Side-chain replacements in a minibinder against the methyltransferase Rrg1

The starting design is a helical minibinder of 76 residues, modelled against the glucose-inducible SAM-dependent methyltransferase Rrg1 from Chaetothyriales.

Starting design: MKYNSTIRMLMRMTEDEREVVDEVYQRALNGEDWEVDEEVFRIYARALGVDPDDPEFSREELIEEISEYIELVSRK

Target: MLRHFSIPCGRDARLCLNIAEPALRAQGLSLQTWASSFVLASLLHKLSIDLSSPASIPVLELGAGTGLVGLTAAALWKSPVILTDLPPIVPGLASNIKLNAATVKAIVECGSLDWSNPETLTLQGGTLYHTEKDKARVILAADTVYSEEHPELLSKAILRWLAPGPSSRVILTYPMRVAYLDQIRELWQLLEKGGLEALHEGREQADLDAWDDEGLCEWSVWRWQQNSTHTEQRHTET

Predicted complex (target, then binder):
């Protein structure tokens, strides 16, 4: 239903977001905010992100779900963000953008991006982005790998949409559940094969008292490999 | 910065080594008895880039660290 999130955004500062979690059970979907999404949102203020190099989409979230992560990014980085998921999810994203408009001043938009046809992103208003012309500087994906086809689909979407250049980043989180370890490992292999490398990584234990879903979450920050044709010169960011 | 991420360790294991580790994970997930025996210990040590025969590190501390990994990733 309606949940209130308090996100770390500095020493003692908190960002407060309200998230509606609609029940989509008739469509076979359970749309809720997961612990790994909160972990990623809580991490964002610690990351050094360079958005000074232009891209059609400064920040793109893949598999945005309820939009917690992307809304947090928009507020913290003061940057436009596009939240994407499959079409049945997009109306809930639009509601959550509106619900937080008083708090999140940067432009946040939402649309559909199907990883099976990853070349096209369609905004709710009908605007079309295409990977031939449009790229994202930063890609966010939280808790998006939980079936056998996801590593190939997600890696292709990431590699197609990520802008070239040393400042580009992919930021991932995932719960470390035994059932999905092979899929997450495959995602890593595909990202490395595609020219990315993990720059930073870490681990966070979700608070068992605060979350219905729980367990070990890991996160990673990716960039284009320094010897990749996707970079024109070495970037010195950590 | 020490990299003990579960995924990085799995990336460094061979297919045969992963099968051994998977058996331990499945026992832990099912609530069955499990242990970090010599074979499991050596697999993890090599995946971490540590010589399992190096006398300068504490085997007991590494076994404890491995056990914590298995417990955490095996939770439902």
């Amino acid at each position: 239903m309606l949940r209130h999130f308090s996100i770390p955004c500095g020493r003692d500062a908190r960002l407060c977001l309200n998230i509606a979690e609609p029940a989509l059970r008739a469509q076979g979907l359970s749309l809720q905010t997961w612990a790994s999404s909160f972990v990623l949102a809580s991490l964002l203020h610690k990351l050094s992100i360079d958005l000074s190099s232009p891209a059609s989409i400064p920040v793109l979230e893949l598999g945005a779900g309820t939009g917690l992560v992307g809304l947090t990014a928009a507020a913290l980085w003061k940057s436009p963000v596009i939240l994407t998921d499959l079409p049945p999810i997009v109306p809930g994203l639009a509601s959550n953008i509106k619900l937080n408009a008083a708090t999140v001043k940067a432009i946040v938009e939402c649309g559909s991006l199907d990883w099976s046809n990853p070349e096209t992103l369609t905004l709710q208003g009908g605007t079309l982005y295409h990977t031939e012309k449009d790229k994202a500087r930063v890609i966010l994906a939280a808790d998006t790998v939980y079936s056998e086809e996801h590593p190939e689909l997600l890696s292709k979407a990431i590699l197609r949409w990520l802008a070239p250049g040393p400042s580009s980043r992919v930021i991932l989180t995932y719960p470390m559940r035994v059932a999905y370890l092979d899929q997450i490992r495959e995602l890593w292999q595909l990202l490395e094969k595609g020219g990315l490398e993990a720059l930073h990584e870490g681990r966070e234990q979700a608070d068992l008292d605060a979350w219905d879903d729980e367990g070990l979450c890991e996160w990673s920050v990716w960039r284009w490999q320094q010897n990749s044709t996707h970079t024109e010169q070495r970037h010195t960011e950590t | 910065m020490k990299y003990n991420s579960t995924i990085r360790m799995l990336m460094r294991m061979t297919e045969d080594e992963r099968e051994v580790v998977d058996e331990v994970y499945q026992r832990a997930l099912n609530g069955e008895d499990w242990e970090v025996d010599e074979e499991v210990f050596r697999i993890y040590a090599r995946a971490l880039g540590v010589d399992p025969d190096d006398p300068e590190f504490s085997r007991e501390e590494l076994i404890e660290e491995i056990s914590e990994y298995i417990e955490l990733v095996s939770r439902k």

The binder's first helix sets Ile7 against target Met176, Ile184 and Trp188, and Met11 against target Arg185 and Gln189. Its second helix lays Tyr25 over target Val178 and Leu181, and its fourth forms a hydrogen bond between the backbones of Val73 and target Val178. Throughout, residues numbered above 76 belong to the target and the others named belong to the binder. All structures and all effects of replacements are computed predictions, not measurements. Each mutant is made from, and compared with, the best design so far, called the baseline.

Phenylalanine in place of Tyr3, with isoleucine in place of Val73, is predicted to strengthen binding. Residue 3, in the opening loop, shifts from target Glu201 to Arg203. Ile73 keeps the backbone bond and now rests against Met176 and Val178, so its extra carbon plausibly improves the fit to this nonpolar patch. The two effects cannot be separated, and both replacements enter the baseline.

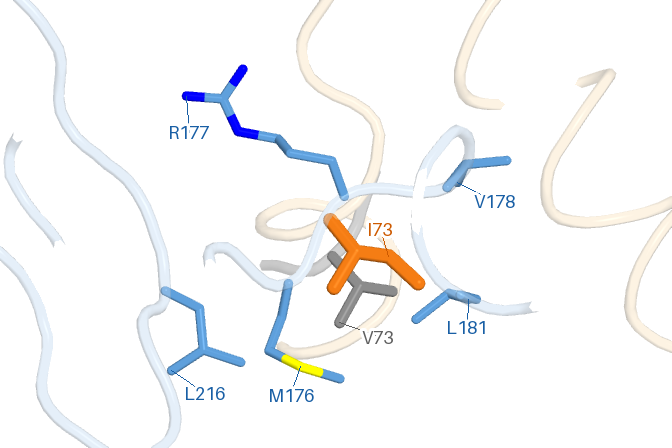
Isoleucine (orange) in place of Val73 (gray), with target residues including Met176 and Val178 in blue. Each close-up shows one of several predicted models, with close polar atoms joined by dashes; the text goes by what most predictions agree on, which may be fewer bonds.

With methionine in place of Ile7 and glutamine in place of Leu72, predicted affinity is higher. Met7 still meets Ile184 and Trp188, trades Met176 for Arg185, and adds a backbone hydrogen bond to Glu218. A flexible, unbranched side chain may suit this largely hydrophobic site. On the fourth helix, Gln72 lies against Leu216, which leucine only grazes. Both replacements are carried forward.

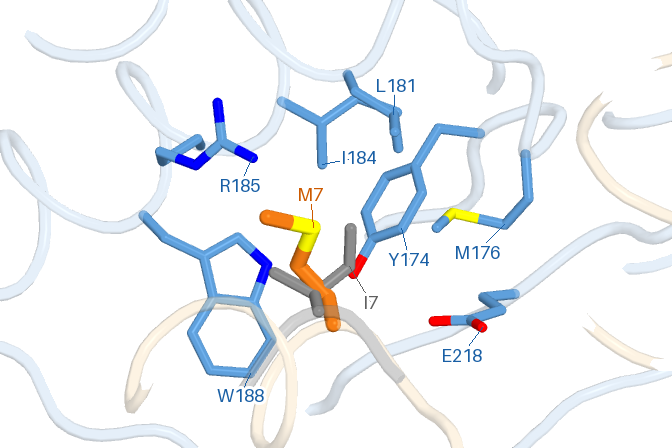
Methionine in place of Ile7, among target Ile184, Arg185, Trp188 and Glu218.

Threonine in place of Pro52 is predicted to destabilize the complex. Neither residue makes lasting contact with the target from this loop, yet Met7 and Tyr69 lose their hydrogen bonds to Glu218. Removing a rigid proline may act indirectly through the fold. The baseline stands.

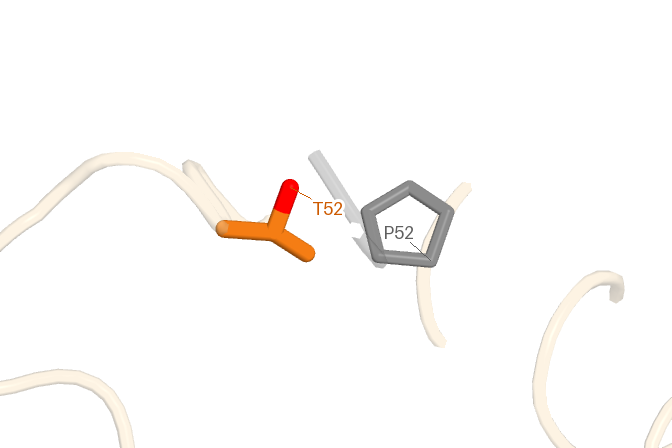
Threonine in place of Pro52, with the earlier binder overlaid on the new pose and no target residue nearby.

Arginine in place of Gln26 and phenylalanine in place of Tyr69 leave predicted affinity essentially unchanged. Residue 26, on the second helix, gives up a marginal contact with Val178. Without its hydroxyl, residue 69 on the fourth helix loses the hydrogen bond to Glu218 and moves from Leu216 to Arg203. New packing, including Met7 against Met176, may offset these losses. The mutant is not adopted.

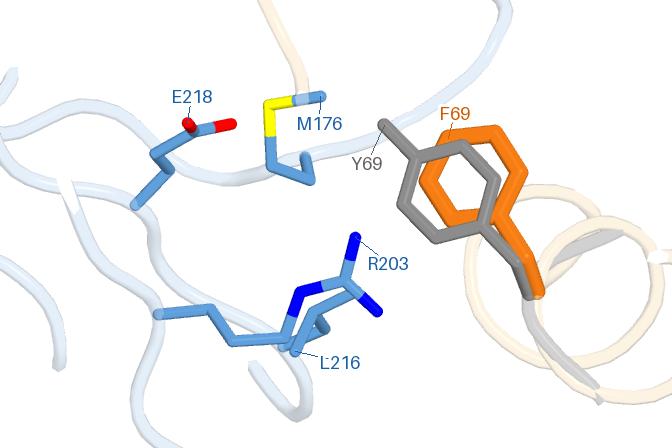
Phenylalanine in place of Tyr69, near target Arg203, Leu216 and Glu218.

The mutant with phenylalanine in place of Tyr25 and glutamate in place of Arg42 is a much poorer predicted binder. In the baseline, Tyr25 covers Val178 and Leu181, while Arg42 on the third helix has no stable partner on the target. The mutant cannot be placed reliably, so its contacts offer no explanation, and it is set aside.

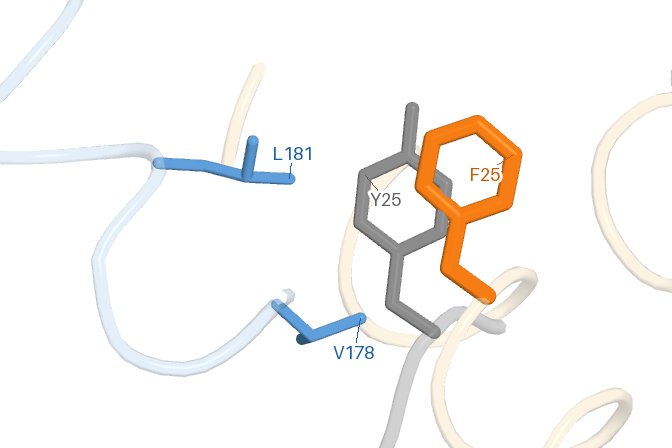
Phenylalanine in place of Tyr25, with target Val178 and Leu181.

Predicted affinity stays about level with isoleucine in place of Met7, aspartate in place of Met11, phenylalanine in place of Leu62 and arginine in place of Glu71. Ile7 keeps methionine's packing partners but lacks the bond to Glu218. Asp11 exchanges packing against Arg185, Trp188 and Gln189 for a salt bridge with Arg185, which may compensate. Residues 62 and 71 remain outside the interface. None of the four is retained.

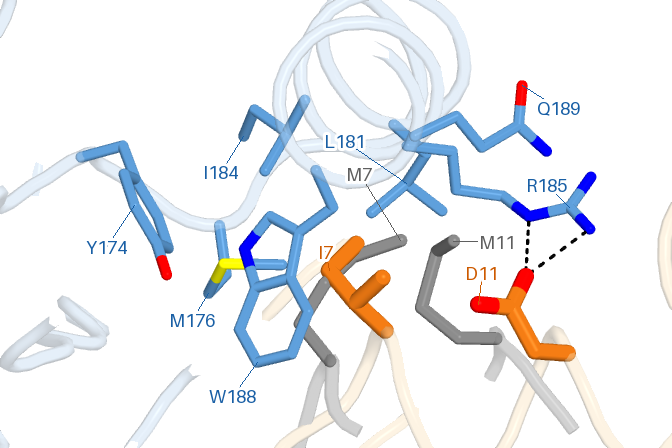
Isoleucine in place of Met7 and aspartate in place of Met11, near target Ile184, Arg185 and Trp188.

Leucine in place of Met7, together with tyrosine in place of Ile73, is predicted to weaken binding greatly. The pair alters both the site at Ile184 and Trp188 and the patch at Met176 and Val178, and no dependable pose results. Tyrosine may be too bulky where the two backbones meet, although leucine could also contribute. Both are discarded.

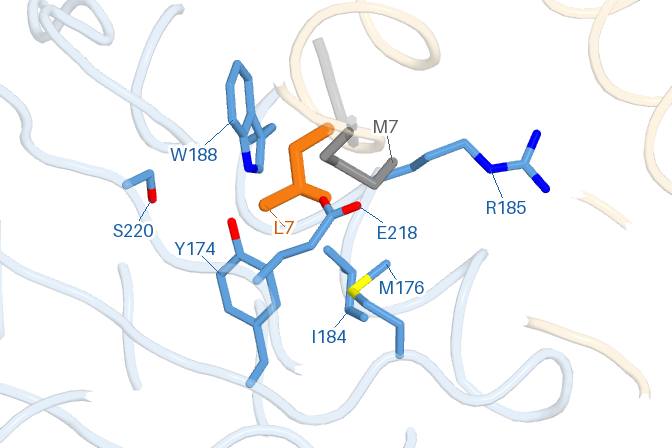
Leucine in place of Met7, with target Met176, Ile184 and Trp188.

On its own, phenylalanine in place of Tyr25 is predicted to destabilize the complex severely. The ring still covers Val178 and Leu181, and the tyrosine hydroxyl has no evident target partner, so local contacts do not explain the loss. Elsewhere, the backbone bonds from Met7 to Glu218 and from Arg8 to Glu201 disappear, and binder Asp22 approaches the like-charged Asp182. This suggests that the binder seats differently in this sequence background. The baseline keeps tyrosine.

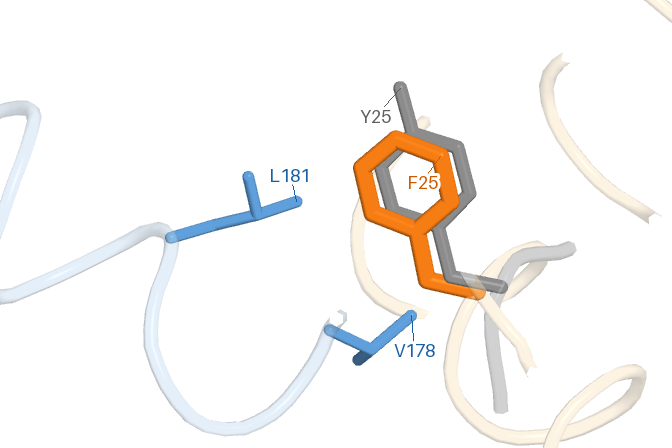
Phenylalanine in place of Tyr25, beside target Val178 and Leu181.

Glutamate in place of Ser5, valine in place of Met7, tyrosine in place of Arg18 and valine in place of Tyr25 give a far lower predicted affinity. Residue 5, in the opening loop, loses a backbone bond to Arg203 and brings a negative charge next to Glu201. Val25 reaches Val178 but not Leu181. These changes may outweigh the new contacts of Val7 with Tyr174 and Met176, and those of Tyr18, which bonds to Asp182 and removes a positive charge beside Arg185. The mutant is dropped.

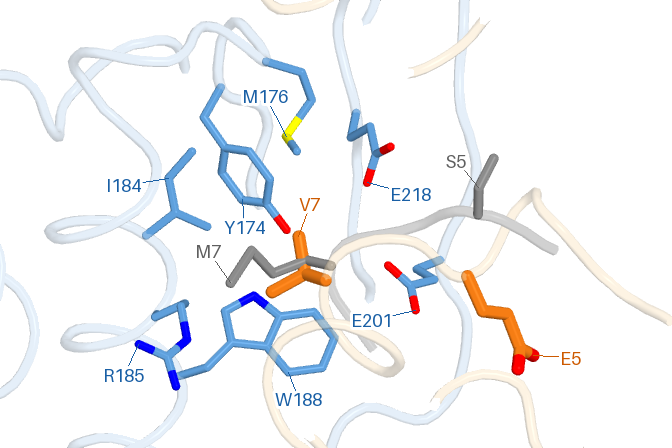
Valine in place of Met7 and glutamate in place of Ser5, near target Met176, Trp188 and Glu201.

A much poorer predicted binder results from isoleucine in place of Met7, glutamate in place of Met11, valine in place of Ile73 and arginine in place of Lys76. Glu11 forfeits methionine's packing and sits near Glu192, where repulsion is likely, without the salt bridge that aspartate forms. Val73 keeps its backbone bond but loses its side-chain packing, and the terminal residue no longer bonds to Arg177. Any of these may contribute, and none of the replacements is kept.

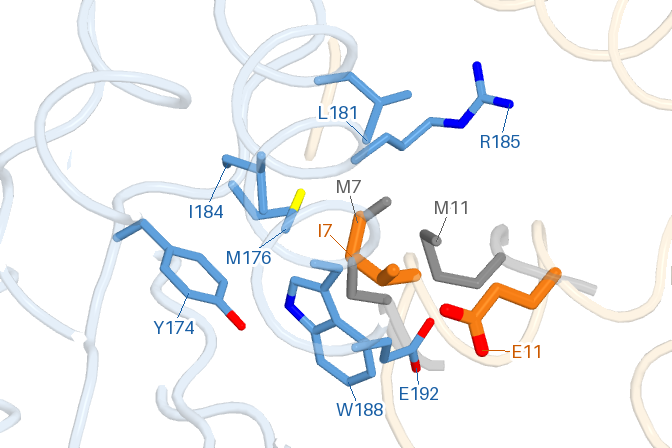
Isoleucine in place of Met7 and glutamate in place of Met11, with target Arg185, Trp188 and Glu192.

Isoleucine in place of Met7, with no other change, is predicted to weaken binding. Isoleucine touches Met176, Ile184 and Trp188, but the contact with Arg185 and the backbone bond to Glu218 are gone. Neighboring Arg8 also loses its hydrogen bonds to Ala198 and Glu201. Methionine therefore stays, and its advantage may lie in how it seats the first helix against the target's strands.

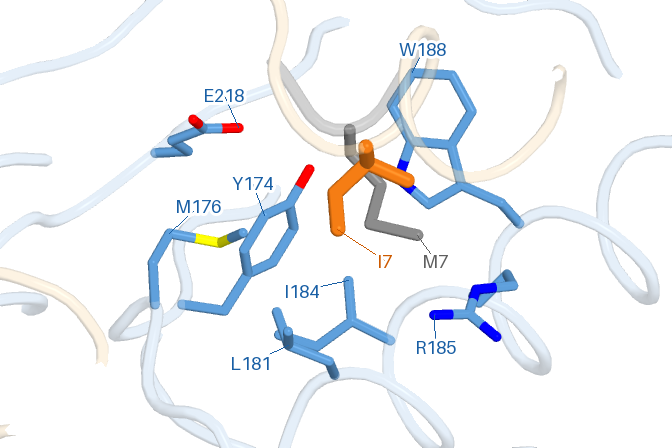
Isoleucine in place of Met7, among target Met176, Ile184, Arg185 and Trp188.

Predicted affinity is sharply lower with leucine in place of Tyr25 and valine in place of Ile73. Leu25 retains Val178 but lets go of Leu181, whereas Val73 here preserves isoleucine's contacts. Met7 and Arg8 lose their backbone bonds to Glu218 and Glu201. An aromatic ring may span the patch better than leucine, though this pair does not isolate that effect. The baseline is unchanged.

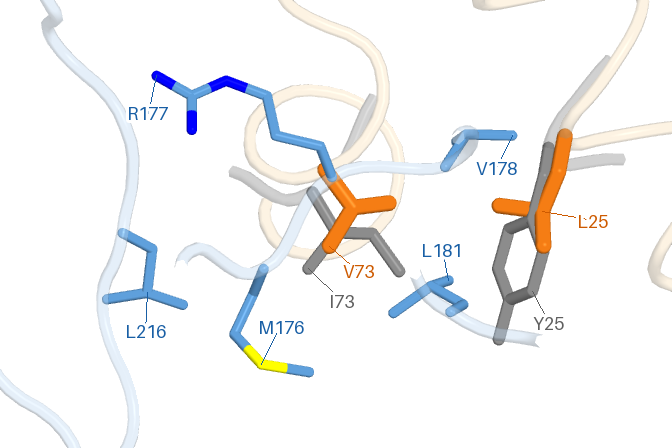
Valine in place of Ile73 and leucine in place of Tyr25, around target Met176, Val178 and Leu181.

Arginine in place of Thr6, methionine in place of Tyr25, isoleucine in place of Gln72 and tryptophan in place of Arg75 are predicted to destabilize the complex greatly. In the baseline, the small Thr6 on the first helix fits against Glu201 and Glu218 and bonds to the former. Arginine might crowd that space despite its complementary charge. The mutant also lacks the ring at position 25, but its placement is too uncertain to assign a cause. It is not carried forward.

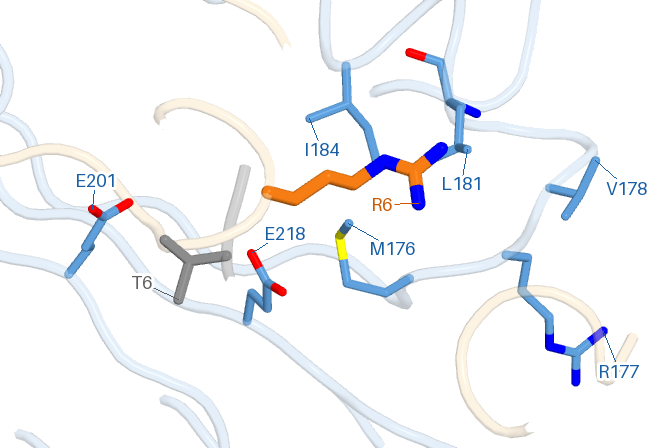
Arginine in place of Thr6, overlaid on the earlier pose near target Glu201 and Glu218.

Combining arginine in place of Gln26, valine in place of Leu29, threonine in place of Pro52 and phenylalanine in place of Tyr69 yields a better predicted binder. Val29, on the second helix, touches Val178 as leucine does, while Arg26 and Thr52 make no persistent target contact. Phe69 loses the bond to Glu218 but lies against both Arg203 and Leu216. Thr6 gains hydrogen bonds to Glu201 and Arg203, and Met7 reaches Met176. Only Val29 is previously untested, but the gain could depend on the combination. All four join the baseline.

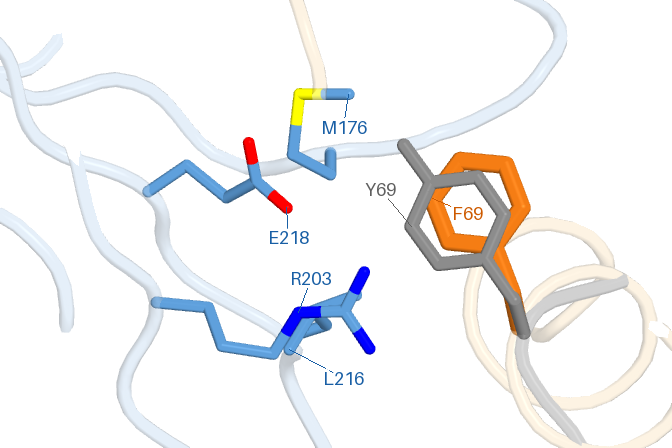
Phenylalanine in place of Tyr69, with target Met176, Arg203, Leu216 and Glu218.

Binding is predicted to weaken drastically with tyrosine in place of Phe3, arginine in place of Met11, proline in place of Ile73 and glutamine in place of Arg75. No trustworthy pose emerges, so explanations rest on the baseline structure. Arg11 would put a positive charge near Arg185, and proline could distort the helix end, where the backbones of residues 73 and 75 bond to Val178 and Arg177. The mutant is rejected.

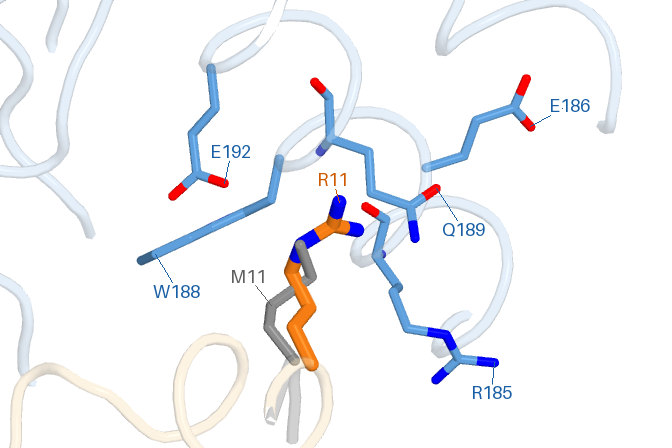
Arginine in place of Met11, overlaid on the earlier pose near target Arg185, Trp188 and Gln189.

In the current baseline, phenylalanine in place of Tyr25 is predicted to stabilize the complex, and it is kept. The ring covers Val178 and Leu181 as before. Binder Asp22 again nears Asp182, but now also forms a salt bridge with Arg185, and Ser5 settles against Glu201. The same replacement is strongly unfavorable in the earlier baseline, which differs only at positions 26, 29, 52 and 69. Residues 26 and 29 share a helix with the ring and may change how it is accommodated.

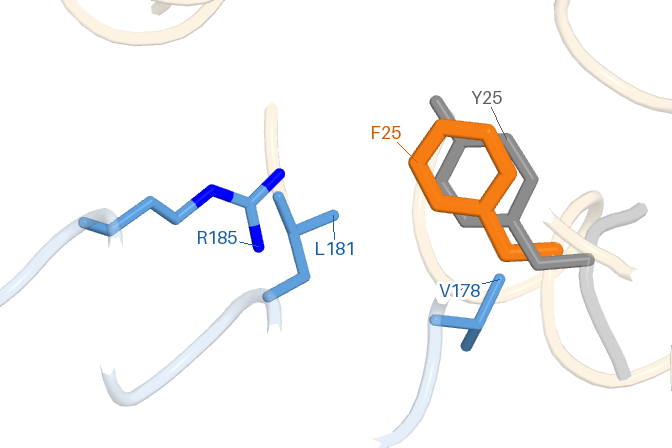
Phenylalanine in place of Tyr25, with target Val178, Leu181 and Arg185.

Valine in place of Phe3 lowers predicted affinity. The contact with Arg203 vanishes, as does the backbone bond from Thr6 to Glu201. Valine is probably too short to lie along the arginine as a flat ring can, and phenylalanine remains.

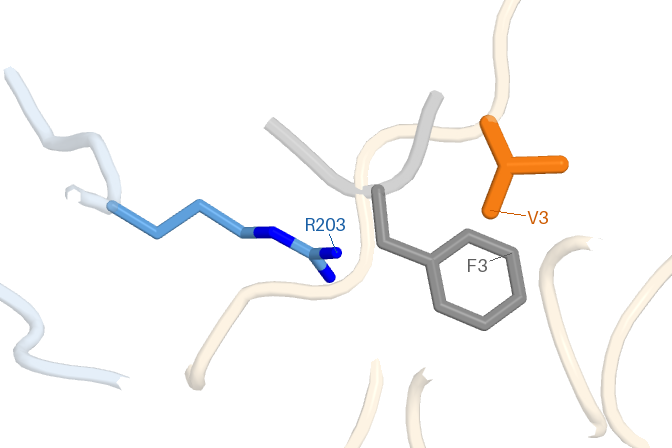
Valine in place of Phe3, near target Arg203.

The best design overall carries Phe3, Met7, Phe25, Arg26, Val29, Thr52, Phe69, Gln72 and Ile73, and is a far better predicted binder than the starting design.

Final design: MKFNSTMRMLMRMTEDEREVVDEVFRRAVNGEDWEVDEEVFRIYARALGVDTDDPEFSREELIEEISEFIEQISRK

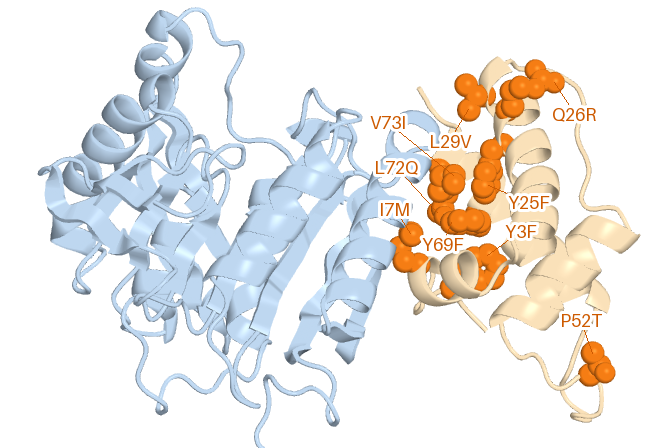
The final complex, with the target in pale blue, the binder in pale orange and side chains that differ from the start as orange spheres.

The predictions favor a binder that covers two neighboring, largely nonpolar surfaces of Rrg1. Around target Ile184, Arg185 and Trp188, methionine is preferred to isoleucine at position 7, with Met11 packed alongside. Aspartate at 11 is tolerated in one combination, where it pairs with Arg185. Around target Met176, Val178 and Leu181, the favored designs have an aromatic ring at 25, an aliphatic residue at 29 and isoleucine at 73, although the latter two positions are never varied alone. Whether tyrosine or phenylalanine serves better at 25 depends on the rest of the sequence. At the polar edge, the favored arrangement has Phe3 against Arg203, with Thr6 and Arg8 hydrogen bonding to the target's strands, while the binder's C-terminal backbone bonds to Arg177 and Val178.

The predictions argue directly against shrinking position 3 to valine. On the less certain evidence of combined replacements, they also disfavor nonaromatic residues at 25, tyrosine or proline at 73, arginine at 6 or 11, and glutamate at 5 or 11, where it faces acidic target residues.